Replacements in an antibody Fv against a Bacillus DUF1798 protein

The target was a DUF1798 family protein from Bacillus: MDEQSNLWILTSELLKLVQQADEVYETVRSTGKEMDFYTEVKPFADKMKSLSDEWEAEAKKWLMSQKPKYIHKQQITATLENLQIIAVQAFFPKTSYSRFKQTVHSVEYVLNEVKRNVHDGESPKNVINDNES

The starting Fv, numbered sequentially along each chain, was: VH: QVQLQQSGPRLVRPSQTLSLTCAISGDSIDAEFLVWSWIRQSPSRGLEWLGRTFFLDGLSNDYAVSVKSRITVNPDTSRNQFTLQLNSVTPEDTALYYCARSDILTLAFEIWGQGTLVTVSS VL: QSALTQPASVSGSPGQSITISCTGTSSDTNGLQYVSWYQQHPDKAPKVLLYEVNKRASGVSSRFSGSKSGNTASLTISGLQAEDQADYHCSSYDKTNPLVFGGGTKLTVL

The predicted pose of the binder on its target:
Amino acid sequence: MDEQSNLWILTSELLKLVQQADEVYETVRSTGKEMDFYTEVKPFADKMKSLSDEWEAEAKKWLMSQKPKYIHKQQITATLENLQIIAVQAFFPKTSYSRFKQTVHSVEYVLNEVKRNVHDGESPKNVINDNES
Amino acid sequence: QVQLQQSGPRLVRPSQTLSLTCAISGDSIDAEFLVWSWIRQSPSRGLEWLGRTFFLDGLSNDYAVSVKSRITVNPDTSRNQFTLQLNSVTPEDTALYYCARSDILTLAFEIWGQGTLVTVSS
Amino acid sequence: QSALTQPASVSGSPGQSITISCTGTSSDTNGLQYVSWYQQHPDKAPKVLLYEVNKRASGVSSRFSGSKSGNTASLTISGLQAEDQADYHCSSYDKTNPLVFGGGTKLTVL
């Protein structure tokens, strides 16, 4: 395709949405502001879902072809679920601070690992002989 | 399959409390994004949403303005069911009562209970 | 309460297309972006046909379609069949109540 793979682009866009959710949460928590679910929360959640569905499809194809050492299918699935949770819970002041931040960090860890491994050029690193760990 | 089974009395006297129960099978009442509602139907008012309960990092409830002062919807996670309590009923509360499951994101009531016709009269 | 307005009745002949309207306010109903449609046969609970204006629920025939323009959402039934005779309800998000229903439309198949 071009220099930036579609997976790299999607991963970068998801990281931006996660940061936006984190910023929303900080504001909501500090002010106690109640958000209208269907004019504030749902549009953001729908945007997250649309982008994360595309990301999942690309990430699963990438896992099958590149077989990175420290990223597994279960992490992709868990990240998808956590992205949806973040997109909604960020708007609620009652959301637990420690649990929300842990979820954000878990998602960011996986997204950054994908971005790093895709950014390193998508070349197969160890197609056959390095999967023995 | 997901099923909602309703129970409760069908005759209630004015000024008393209407209580109905909706038992859930095939889903957990505390599943994220699932929303459990009470809806009633009468010839004069059509379908009316009354209130809902759901878990989104804790328990949440919303109630229709028209009944907000008289209604409580309570989940019971141990029995996997939820209840409607409507206080101080009048004959205007005579209706066919449904429980229903929706998804908070779509607002679509995909699963309905069988309905319970409740008459409020002396 | 704050109601969605539907015609009380509509009719059509087998094979025709009919449209049922559902009108609300733009400020209270978010421009009807979250309209759902339900079919209800006598003595049965409502069954969801469409949600989010034009998305069909699982197993719903493509003869049922939805649209909106301004503050009016529309359910269109093409190729009308005898079993389409039922009551039809719209519902939407409402700023004052999270959920409201229209008054319902009785469809008669002639």
């Amino acid at each position: 395709m071009d220099e930036q793979s579609n997976l790299w682009i999607l991963t970068s866009e998801l990281l931006k949405l996660v940061q936006q959710a984190d910023e929303v949460y900080e504001t909501v928590r500090s002010t106690g502001k109640e958000m209208d679910f269907y004019t504030e929360v749902k549009p953001f959640a729908d945007k997250m879902k649309s982008l994360s569905d595309e990301w999942e499809a690309e990430a699963k194809k990438w896992l099958m072809s590149q077989k990175p050492k420290y990223i597994h299918k279960q992490q992709i699935t868990a990240t998808l679920e956590n992205l949806q949770i973040i997109a909604v819970q960020a708007f609620f002041p009652k959301t637990s601070y420690s649990r929300f931040k842990q979820t954000v960090h878990s998602v960011e860890y996986v997204l950054n690992e994908v971005k790093r491994n895709v950014h390193d050029g998508e070349s197969p690193k160890n197609v056959i002989n390095d999967n023995e760990s | 399959q997901v099923q909602l089974q309703q129970s409760g009395p069908r005759l209630v006297r004015p000024s008393q409390t209407l209580s109905l129960t909706c038992a859930i099978s095939g889903d957990s009442i505390d599943a994220e994004f699932l929303v459990w509602s009470w809806i009633r139907q009468s010839p004069s008012r059509g379908l009316e949403w009354l209130g809902r309960t759901f878990f989104l990092d804790g328990l949440s409830n919303d109630y229709a303005v028209s009944v907000k002062s008289r209604i409580t919807v309570n989940p019971d996670t141990s029995r996997n069911q939820f209840t409607l309590q409507l206080n101080s009923v009048t004959p205007e509360d005579t209706a066919l009562y449904y429980c229903a499951r929706s998804d908070i994101l779509t607002l679509a009531f995909e699963i309905w209970g069988q309905g319970t016709l409740v008459t409020v009269s002396s | 309460q704050s109601a969605l307005t539907q015609p009380a009745s509509v009719s059509g002949s087998p094979g025709q297309s009919i449209t049922i309207s559902c009108t609300g306010t733009s400020s209270d109903t978010n421009g009807l972006q979250y309209v759902s449609w339900y079919q209800q046969h006598p003595d049965k609970a409502p069954k969801v046909l469409l949600y989010e204006v034009n998305k069909r629920a699982s197993g719903v025939s493509s003869r049922f379609s939805g649209s909106k323009s301004g503050n009016t959402a529309s359910l269109t039934i093409s190729g009308l069949q005898a079993e389409d005779q039922a009551d039809y309800h719209c519902s939407s998000y409402d700023k004052t109540n999270p959920l409201v229903f229209g008054g319902g439309t009785k469809l008669t198949v002639l």

All structures and effects on binding here were a model's predictions, presumably reasonable but never measured.

The first mutant changed the binder's light chain (L:), with phenylalanine in place of L:Tyr34 and histidine in place of L:Tyr93. L:Tyr34 had lain against the target's Tyr38 and Lys42, hydrogen-bonding to the Tyr38 backbone, while L:Tyr93 had touched Tyr38 and bonded to Asp36. The predicted outcome was essentially no change in affinity, so the starting design remained the incumbent. Both new rings still met Tyr38 without the hydrogen bonds, suggesting that those bonds contributed little.

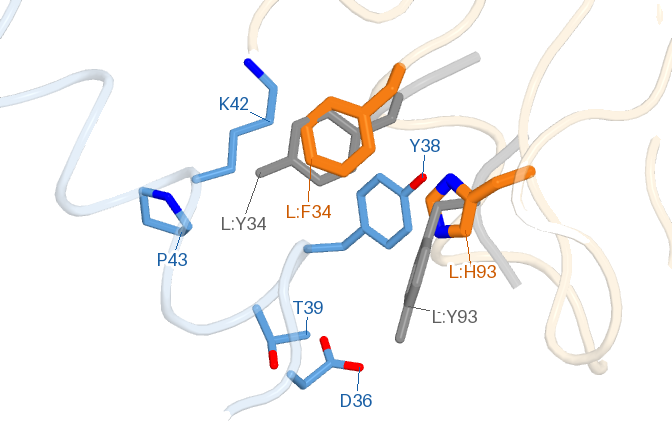
Phenylalanine in place of L:Tyr34 and histidine in place of L:Tyr93, with old side chains gray, new ones orange, and target residues including Asp36, Tyr38 and Lys42 blue. Here and below, any dashes link polar atoms that lie close in one sampled model; the text goes by what most predictions agree on, which may be fewer bonds.

Next came isoleucine in place of H:Phe33, on the heavy chain, and alanine in place of L:Tyr93. The phenylalanine had covered Gln84 and Val88 on a target helix, and the tyrosine Asp36 and Tyr38. The pair seemed to diminish predicted affinity. No reliable arrangement of the complex emerged, so the cost of losing two large rings was only a plausible explanation.

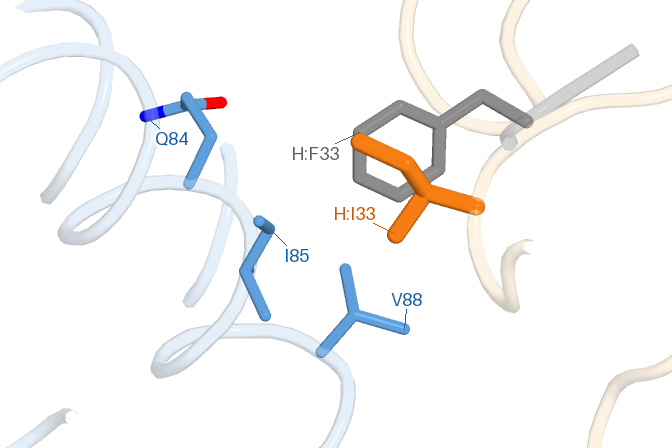
Isoleucine in place of H:Phe33, with target Gln84, Ile85 and Val88.

Glutamine in place of H:Leu105 was paired with histidine in place of L:Tyr34. The leucine had rested on target Phe37, its backbone bonded to Lys42, which the tyrosine also touched. Following these replacements, the complex showed greatly impaired binding in the model. The Fv could not be placed with confidence; perhaps polar side chains suited the aromatic Phe37–Tyr38 loop poorly.

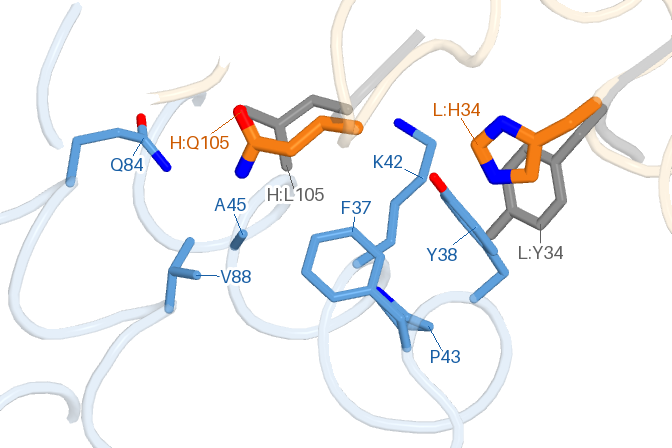
Glutamine in place of H:Leu105 and histidine in place of L:Tyr34, laid onto the earlier pose beside target Phe37, Tyr38 and Lys42.

The fourth mutant had glutamine in place of H:Glu32, which had hydrogen-bonded to target Gln89, and asparagine in place of H:Ser60, which had no consistent partner. It was a keeper, predicted to bind better, and became the incumbent. H:Gln32 only grazed Gln89, and H:Asn60 brushed Phe92 and Lys94, but the H:Leu59 backbone gained a hydrogen bond to Lys94. Either removing a charge or seating CDR-H2 better could have helped.

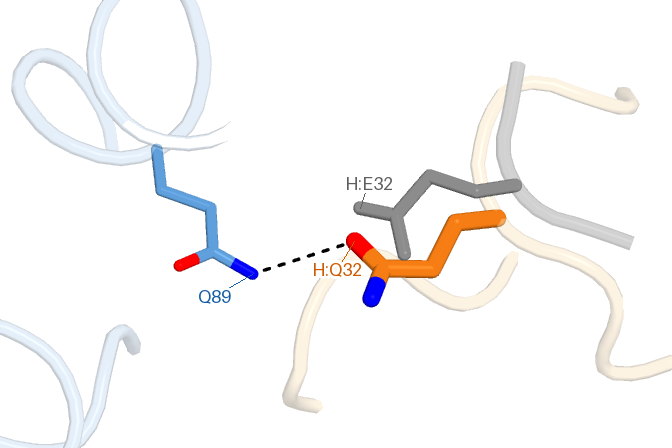
Glutamine in place of H:Glu32, with target Gln89.

On that background came tyrosine in place of H:Asp57 and tryptophan in place of L:Tyr34. The aspartate had touched target Thr95, bonded to the Ser96 backbone and formed a salt bridge with Arg99; L:Tyr34 still lay against Tyr38 and Lys42. This complex was predicted to bind far less tightly than the incumbent. It had no dependable pose, though a lost charge pair and added bulk at both sites were reasonable suspects.

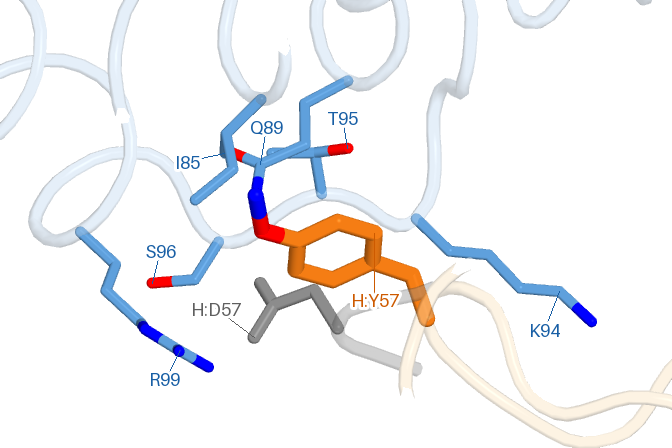
Tyrosine in place of H:Asp57, with target Thr95, Ser96 and Arg99.

Leucine in place of H:Phe33 was tried with tryptophan in place of H:Leu59. The phenylalanine had spanned target Gln84, Ile85 and Val88, while H:Leu59 held Lys94 through its backbone. Taken together, the replacements appeared to favor binding in the model, and both were carried forward. H:Leu33 kept Ile85 and Val88, and H:Trp59 kept the backbone bond. H:Gln32 now reached Ile85, the H:Leu56 backbone bonded to Thr95, and the H:Asp57 side chain traded its bond to Ser96 for one to Gln89. A smaller residue against the helix may have let the neighboring loops settle, although the tryptophan's share was unknown.

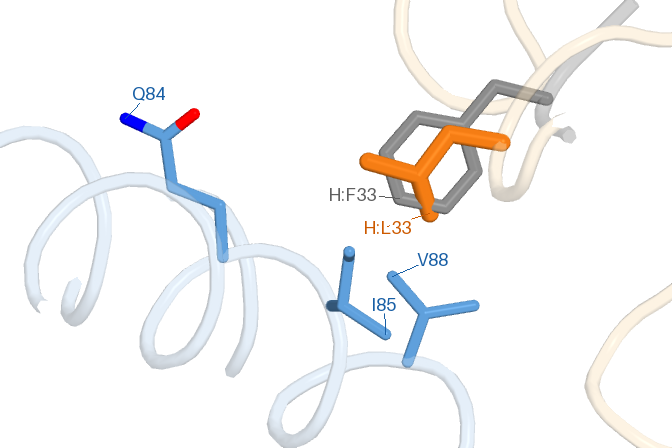
Leucine in place of H:Phe33, with target Gln84, Ile85 and Val88.

The next mutant carried methionine in place of H:Leu33 and threonine in place of H:Asp57. The leucine had sat on target Ile85 and Val88, and the aspartate had engaged Gln89, Thr95, Ser96 and Arg99. The predicted outcome was a large loss of affinity. Methionine exchanged Ile85 for Gln84, while threonine touched Gln89 and Thr95 without the hydrogen bonds or salt bridge. A neutral side chain probably could not sustain that polar network.

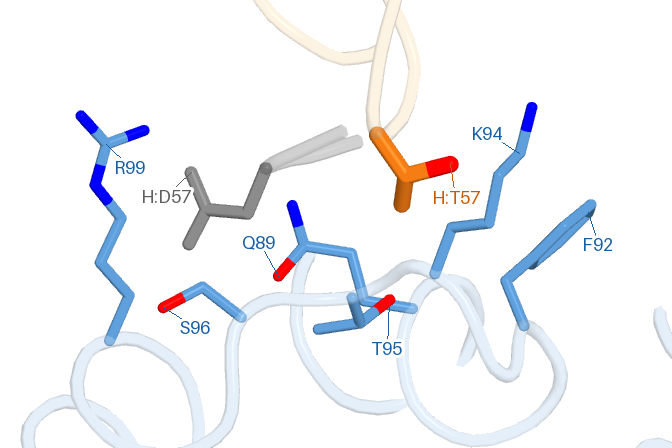
Threonine in place of H:Asp57, with target Gln89, Thr95, Ser96 and Arg99.

In CDR-H3, leucine went in place of H:Ile104, which had contacted target Phe37 and Val88, and aspartate in place of H:Leu107, which had no persistent contact. These replacements seemed to lower computed affinity. H:Asp107 gained a hydrogen bond to Tyr38, but H:Leu104 lost Val88, and the CDR-H2 bonds to Thr95 and Gln89 disappeared. The new bond apparently did not repay those losses, or the cost of a charge beside aromatic rings.

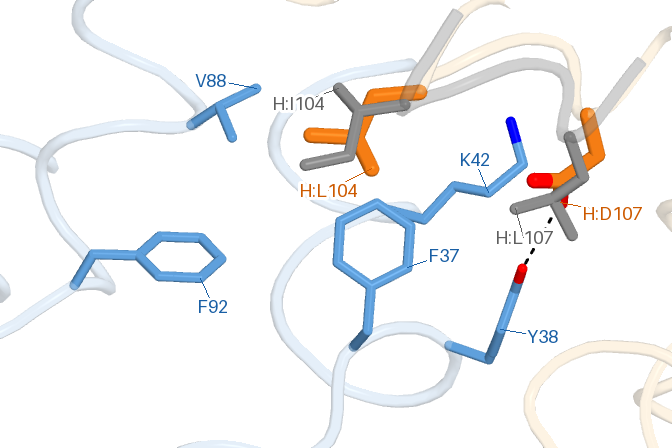
Leucine in place of H:Ile104 and aspartate in place of H:Leu107, with target Phe37, Tyr38 and Val88.

Leucine in place of L:Tyr34 was then combined with phenylalanine in place of L:Tyr93. Both tyrosines had leaned on target Tyr38, the former also touching Lys42 and the latter bonding to Asp36. Following this change, the complex showed greatly improved predicted binding, and the mutant became the incumbent. Both new residues kept Tyr38 and added Phe37, which H:Leu107 also reached as H:Ile104 let go of it. A nonpolar cluster around the two target rings was probably worth more than the Asp36 bond.

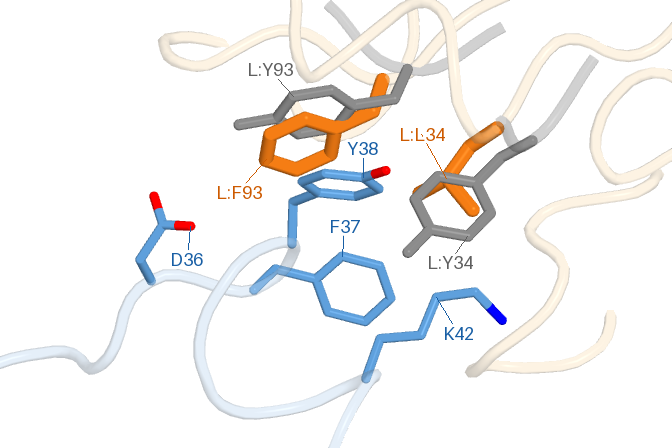
Leucine in place of L:Tyr34 and phenylalanine in place of L:Tyr93, with target Asp36, Phe37, Tyr38 and Lys42.

Valine in place of H:Gln32 came with phenylalanine in place of L:Asn30. The glutamine had by now been touching target Ile85 and bonding to Gln89, and the asparagine lay against Tyr38. This mutant was one to drop, expected to bind far worse. Valine kept Ile85 but could not bond to Gln89, and phenylalanine merely skimmed Thr39. Both amides may have made specific contacts that extra hydrophobicity could not replace.

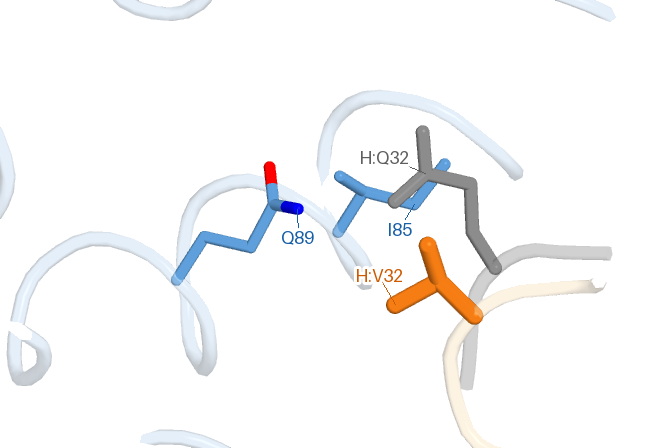
Valine in place of H:Gln32, with target Ile85 and Gln89.

Another mutant put glycine in place of H:Leu33, the partner of target Ile85 and Val88, and phenylalanine in place of H:Gly58, which had just reached Lys94. The modelled complex bound far less tightly than the incumbent. With no trustworthy pose to inspect, the likely causes were lost packing on the helix, a crowded CDR-H2 turn, or both.

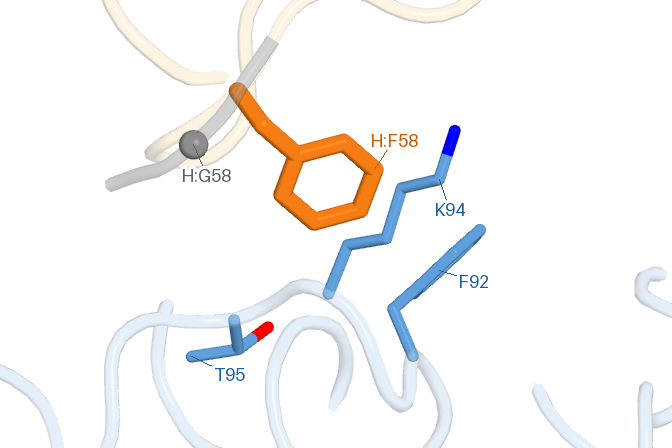
Phenylalanine in place of H:Gly58, with target Phe92, Lys94 and Thr95.

Glutamine in place of H:Trp59 accompanied tyrosine in place of L:Leu34. The tryptophan had only brushed target Lys94, whereas the leucine met Phe37, Tyr38 and Lys42. As a pair, they appeared to disfavor predicted binding strongly. H:Gln59 bonded to Lys94 through its backbone, but the tyrosine missed Phe37, and CDR-H2 lost its bonds to Thr95 and Gln89. Leucine may have fitted the aromatic loop better, though either replacement could have been responsible.

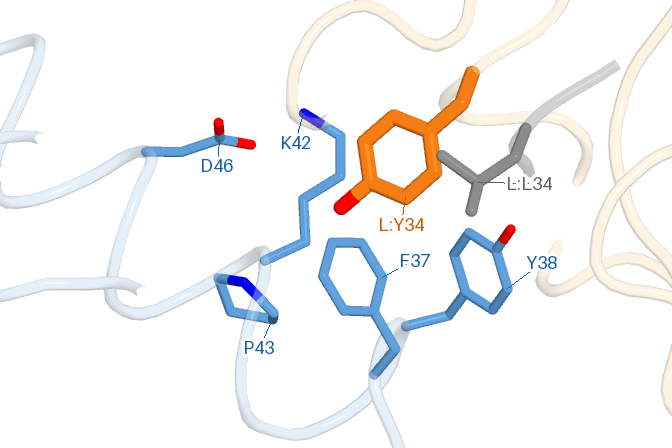
Tyrosine in place of L:Leu34, with target Phe37, Tyr38 and Lys42.

Histidine went in place of H:Phe54, which had rested on target Phe92, and isoleucine in place of L:Leu32, which had no regular partner. The prediction was roughly unchanged affinity, and the incumbent stayed. Histidine scarcely reached Phe92, but H:Asn60 now packed there, perhaps compensating. The isoleucine, like the leucine, made no lasting contact.

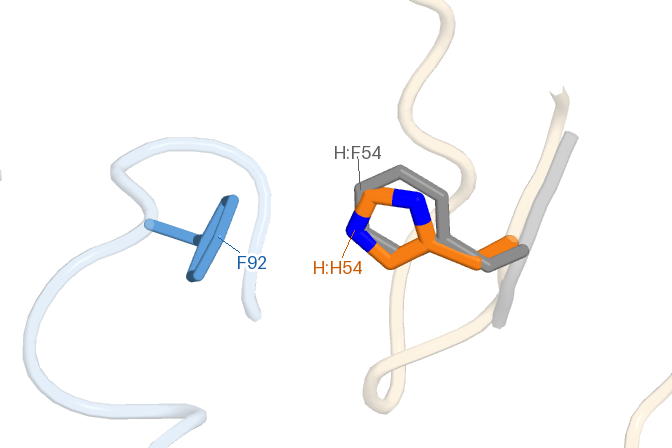
Histidine in place of H:Phe54, with target Phe92.

Tyrosine in place of H:Phe54 was tested with glutamine in place of H:Trp59, altering the contact with target Phe92 and the slight one with Lys94. The combination seemed to diminish modelled affinity sharply. Tyrosine failed to hold Phe92, glutamine only grazed Lys94, and the CDR-H2 bonds to Thr95 and Gln89 went, although H:Asn60 gained one to Lys94. Both mutants with H:Gln59 had fared badly, hinting that tryptophan supported the loop in a way its contacts did not reveal.

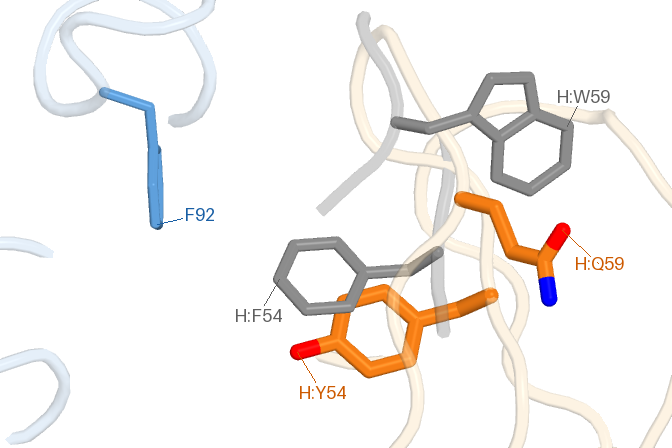
Glutamine in place of H:Trp59 and tyrosine in place of H:Phe54, with target Phe92.

Serine in place of H:Asn60 was paired with alanine in place of L:Gln33. The asparagine had lightly touched target Phe92 and Lys94, and the glutamine had both packed against and hydrogen-bonded to Tyr38. Following these replacements, computed binding was severely impaired. Alanine lost Tyr38, serine brushed only Lys94, and CDR-H2 again gave up its bonds to Thr95 and Gln89. The hold on both target loops had probably weakened.

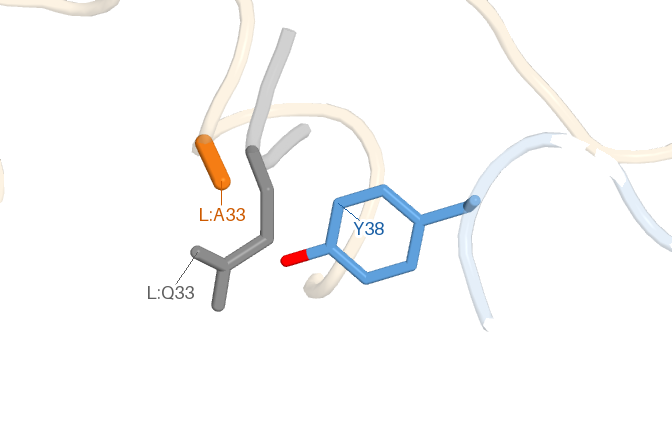
Alanine in place of L:Gln33, with target Tyr38.

Phenylalanine in place of H:Leu33 came with histidine in place of H:Phe54. The leucine had covered target Ile85 and Val88, and H:Phe54 had met Phe92. This mutant was dropped, with much worse predicted binding. H:Phe33 added Gln84 and histidine skimmed Phe92, while H:Gln32 lost Ile85 and the same CDR-H2 bonds broke. Since this histidine had been tolerated earlier, the larger ring against the helix was the likelier cause.

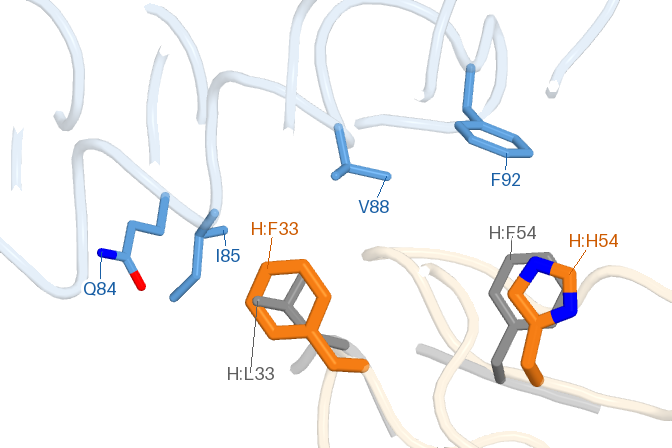
Phenylalanine in place of H:Leu33 and histidine in place of H:Phe54, with target Gln84, Ile85, Val88 and Phe92.

Valine was also tried in place of both H:Leu33, which lay on target Ile85 and Val88, and L:Asn30, which lay on Tyr38. The complex was expected to bind far less tightly than the incumbent. Neither valine kept a stable contact, and the CDR-H2 bonds to Thr95 and Gln89 were lost. Valine was presumably too short for the helix and a poor substitute for the amide.

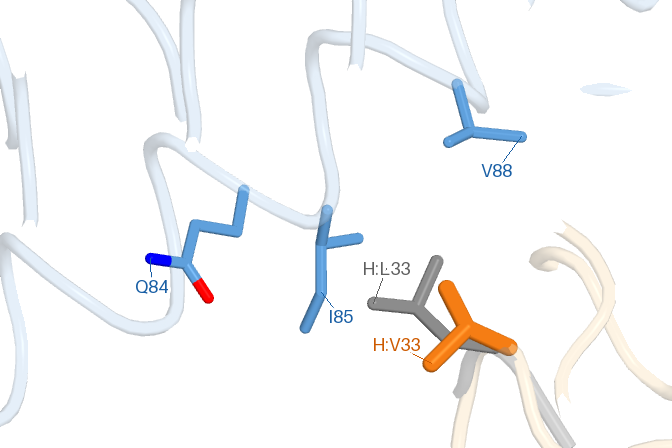
Valine in place of H:Leu33, with target Gln84, Ile85 and Val88.

The best design overall was the ninth mutant: VH: QVQLQQSGPRLVRPSQTLSLTCAISGDSIDAQLLVWSWIRQSPSRGLEWLGRTFFLDGWNNDYAVSVKSRITVNPDTSRNQFTLQLNSVTPEDTALYYCARSDILTLAFEIWGQGTLVTVSS VL: QSALTQPASVSGSPGQSITISCTGTSSDTNGLQLVSWYQQHPDKAPKVLLYEVNKRASGVSSRFSGSKSGNTASLTISGLQAEDQADYHCSSFDKTNPLVFGGGTKLTVL

It carried H:Gln32, H:Leu33, H:Trp59, H:Asn60, L:Leu34 and L:Phe93 as replacements. Its interface was modelled with confidence, and it was predicted to bind far better than the starting Fv.

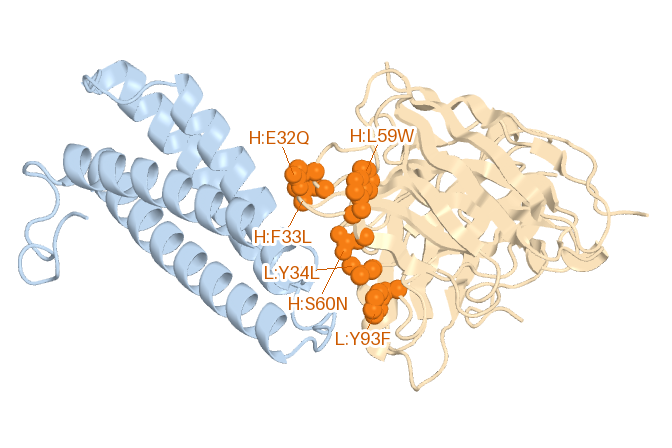
The whole final complex, with the target pale blue, the binder pale orange and side chains that differ from the start as orange spheres.

The predictions favored nonpolar side chains around the target's Phe37 and Tyr38, supplied by L:Leu34, L:Phe93, H:Leu105 and H:Leu107, with the amides L:Asn30 and L:Gln33 also meeting Tyr38. Nearby, L:Glu52 formed a salt bridge with Lys42 but sat close to the like-charged Asp46, a compromise never tested. Against the target's helical Ile85 and Val88, they favored leucine at H:33, with H:Leu56, H:Ile104 and H:Leu105 adding aliphatic cover on Val88 and H:Gln32 bonding to Gln89.

In CDR-H2 they favored aspartate at H:57, among the target's Gln89, Ser96 and Arg99, and retention of H:Trp59 and H:Asn60, while accepting phenylalanine or histidine at H:54 beside Phe92. Once formed, the bond from the H:Leu56 backbone to Thr95 was missing from every poorer mutant that could be confidently placed, making it a useful sign of fit. Because replacements came in pairs, all these preferences remained inferences. On that footing, the predictions argued against polar or charged replacements for the CDR-H3 leucines, shrinking or enlarging H:Leu33, removing the contacting amides or the H:Asp57 carboxylate, and putting bulky rings at H:57 or H:58.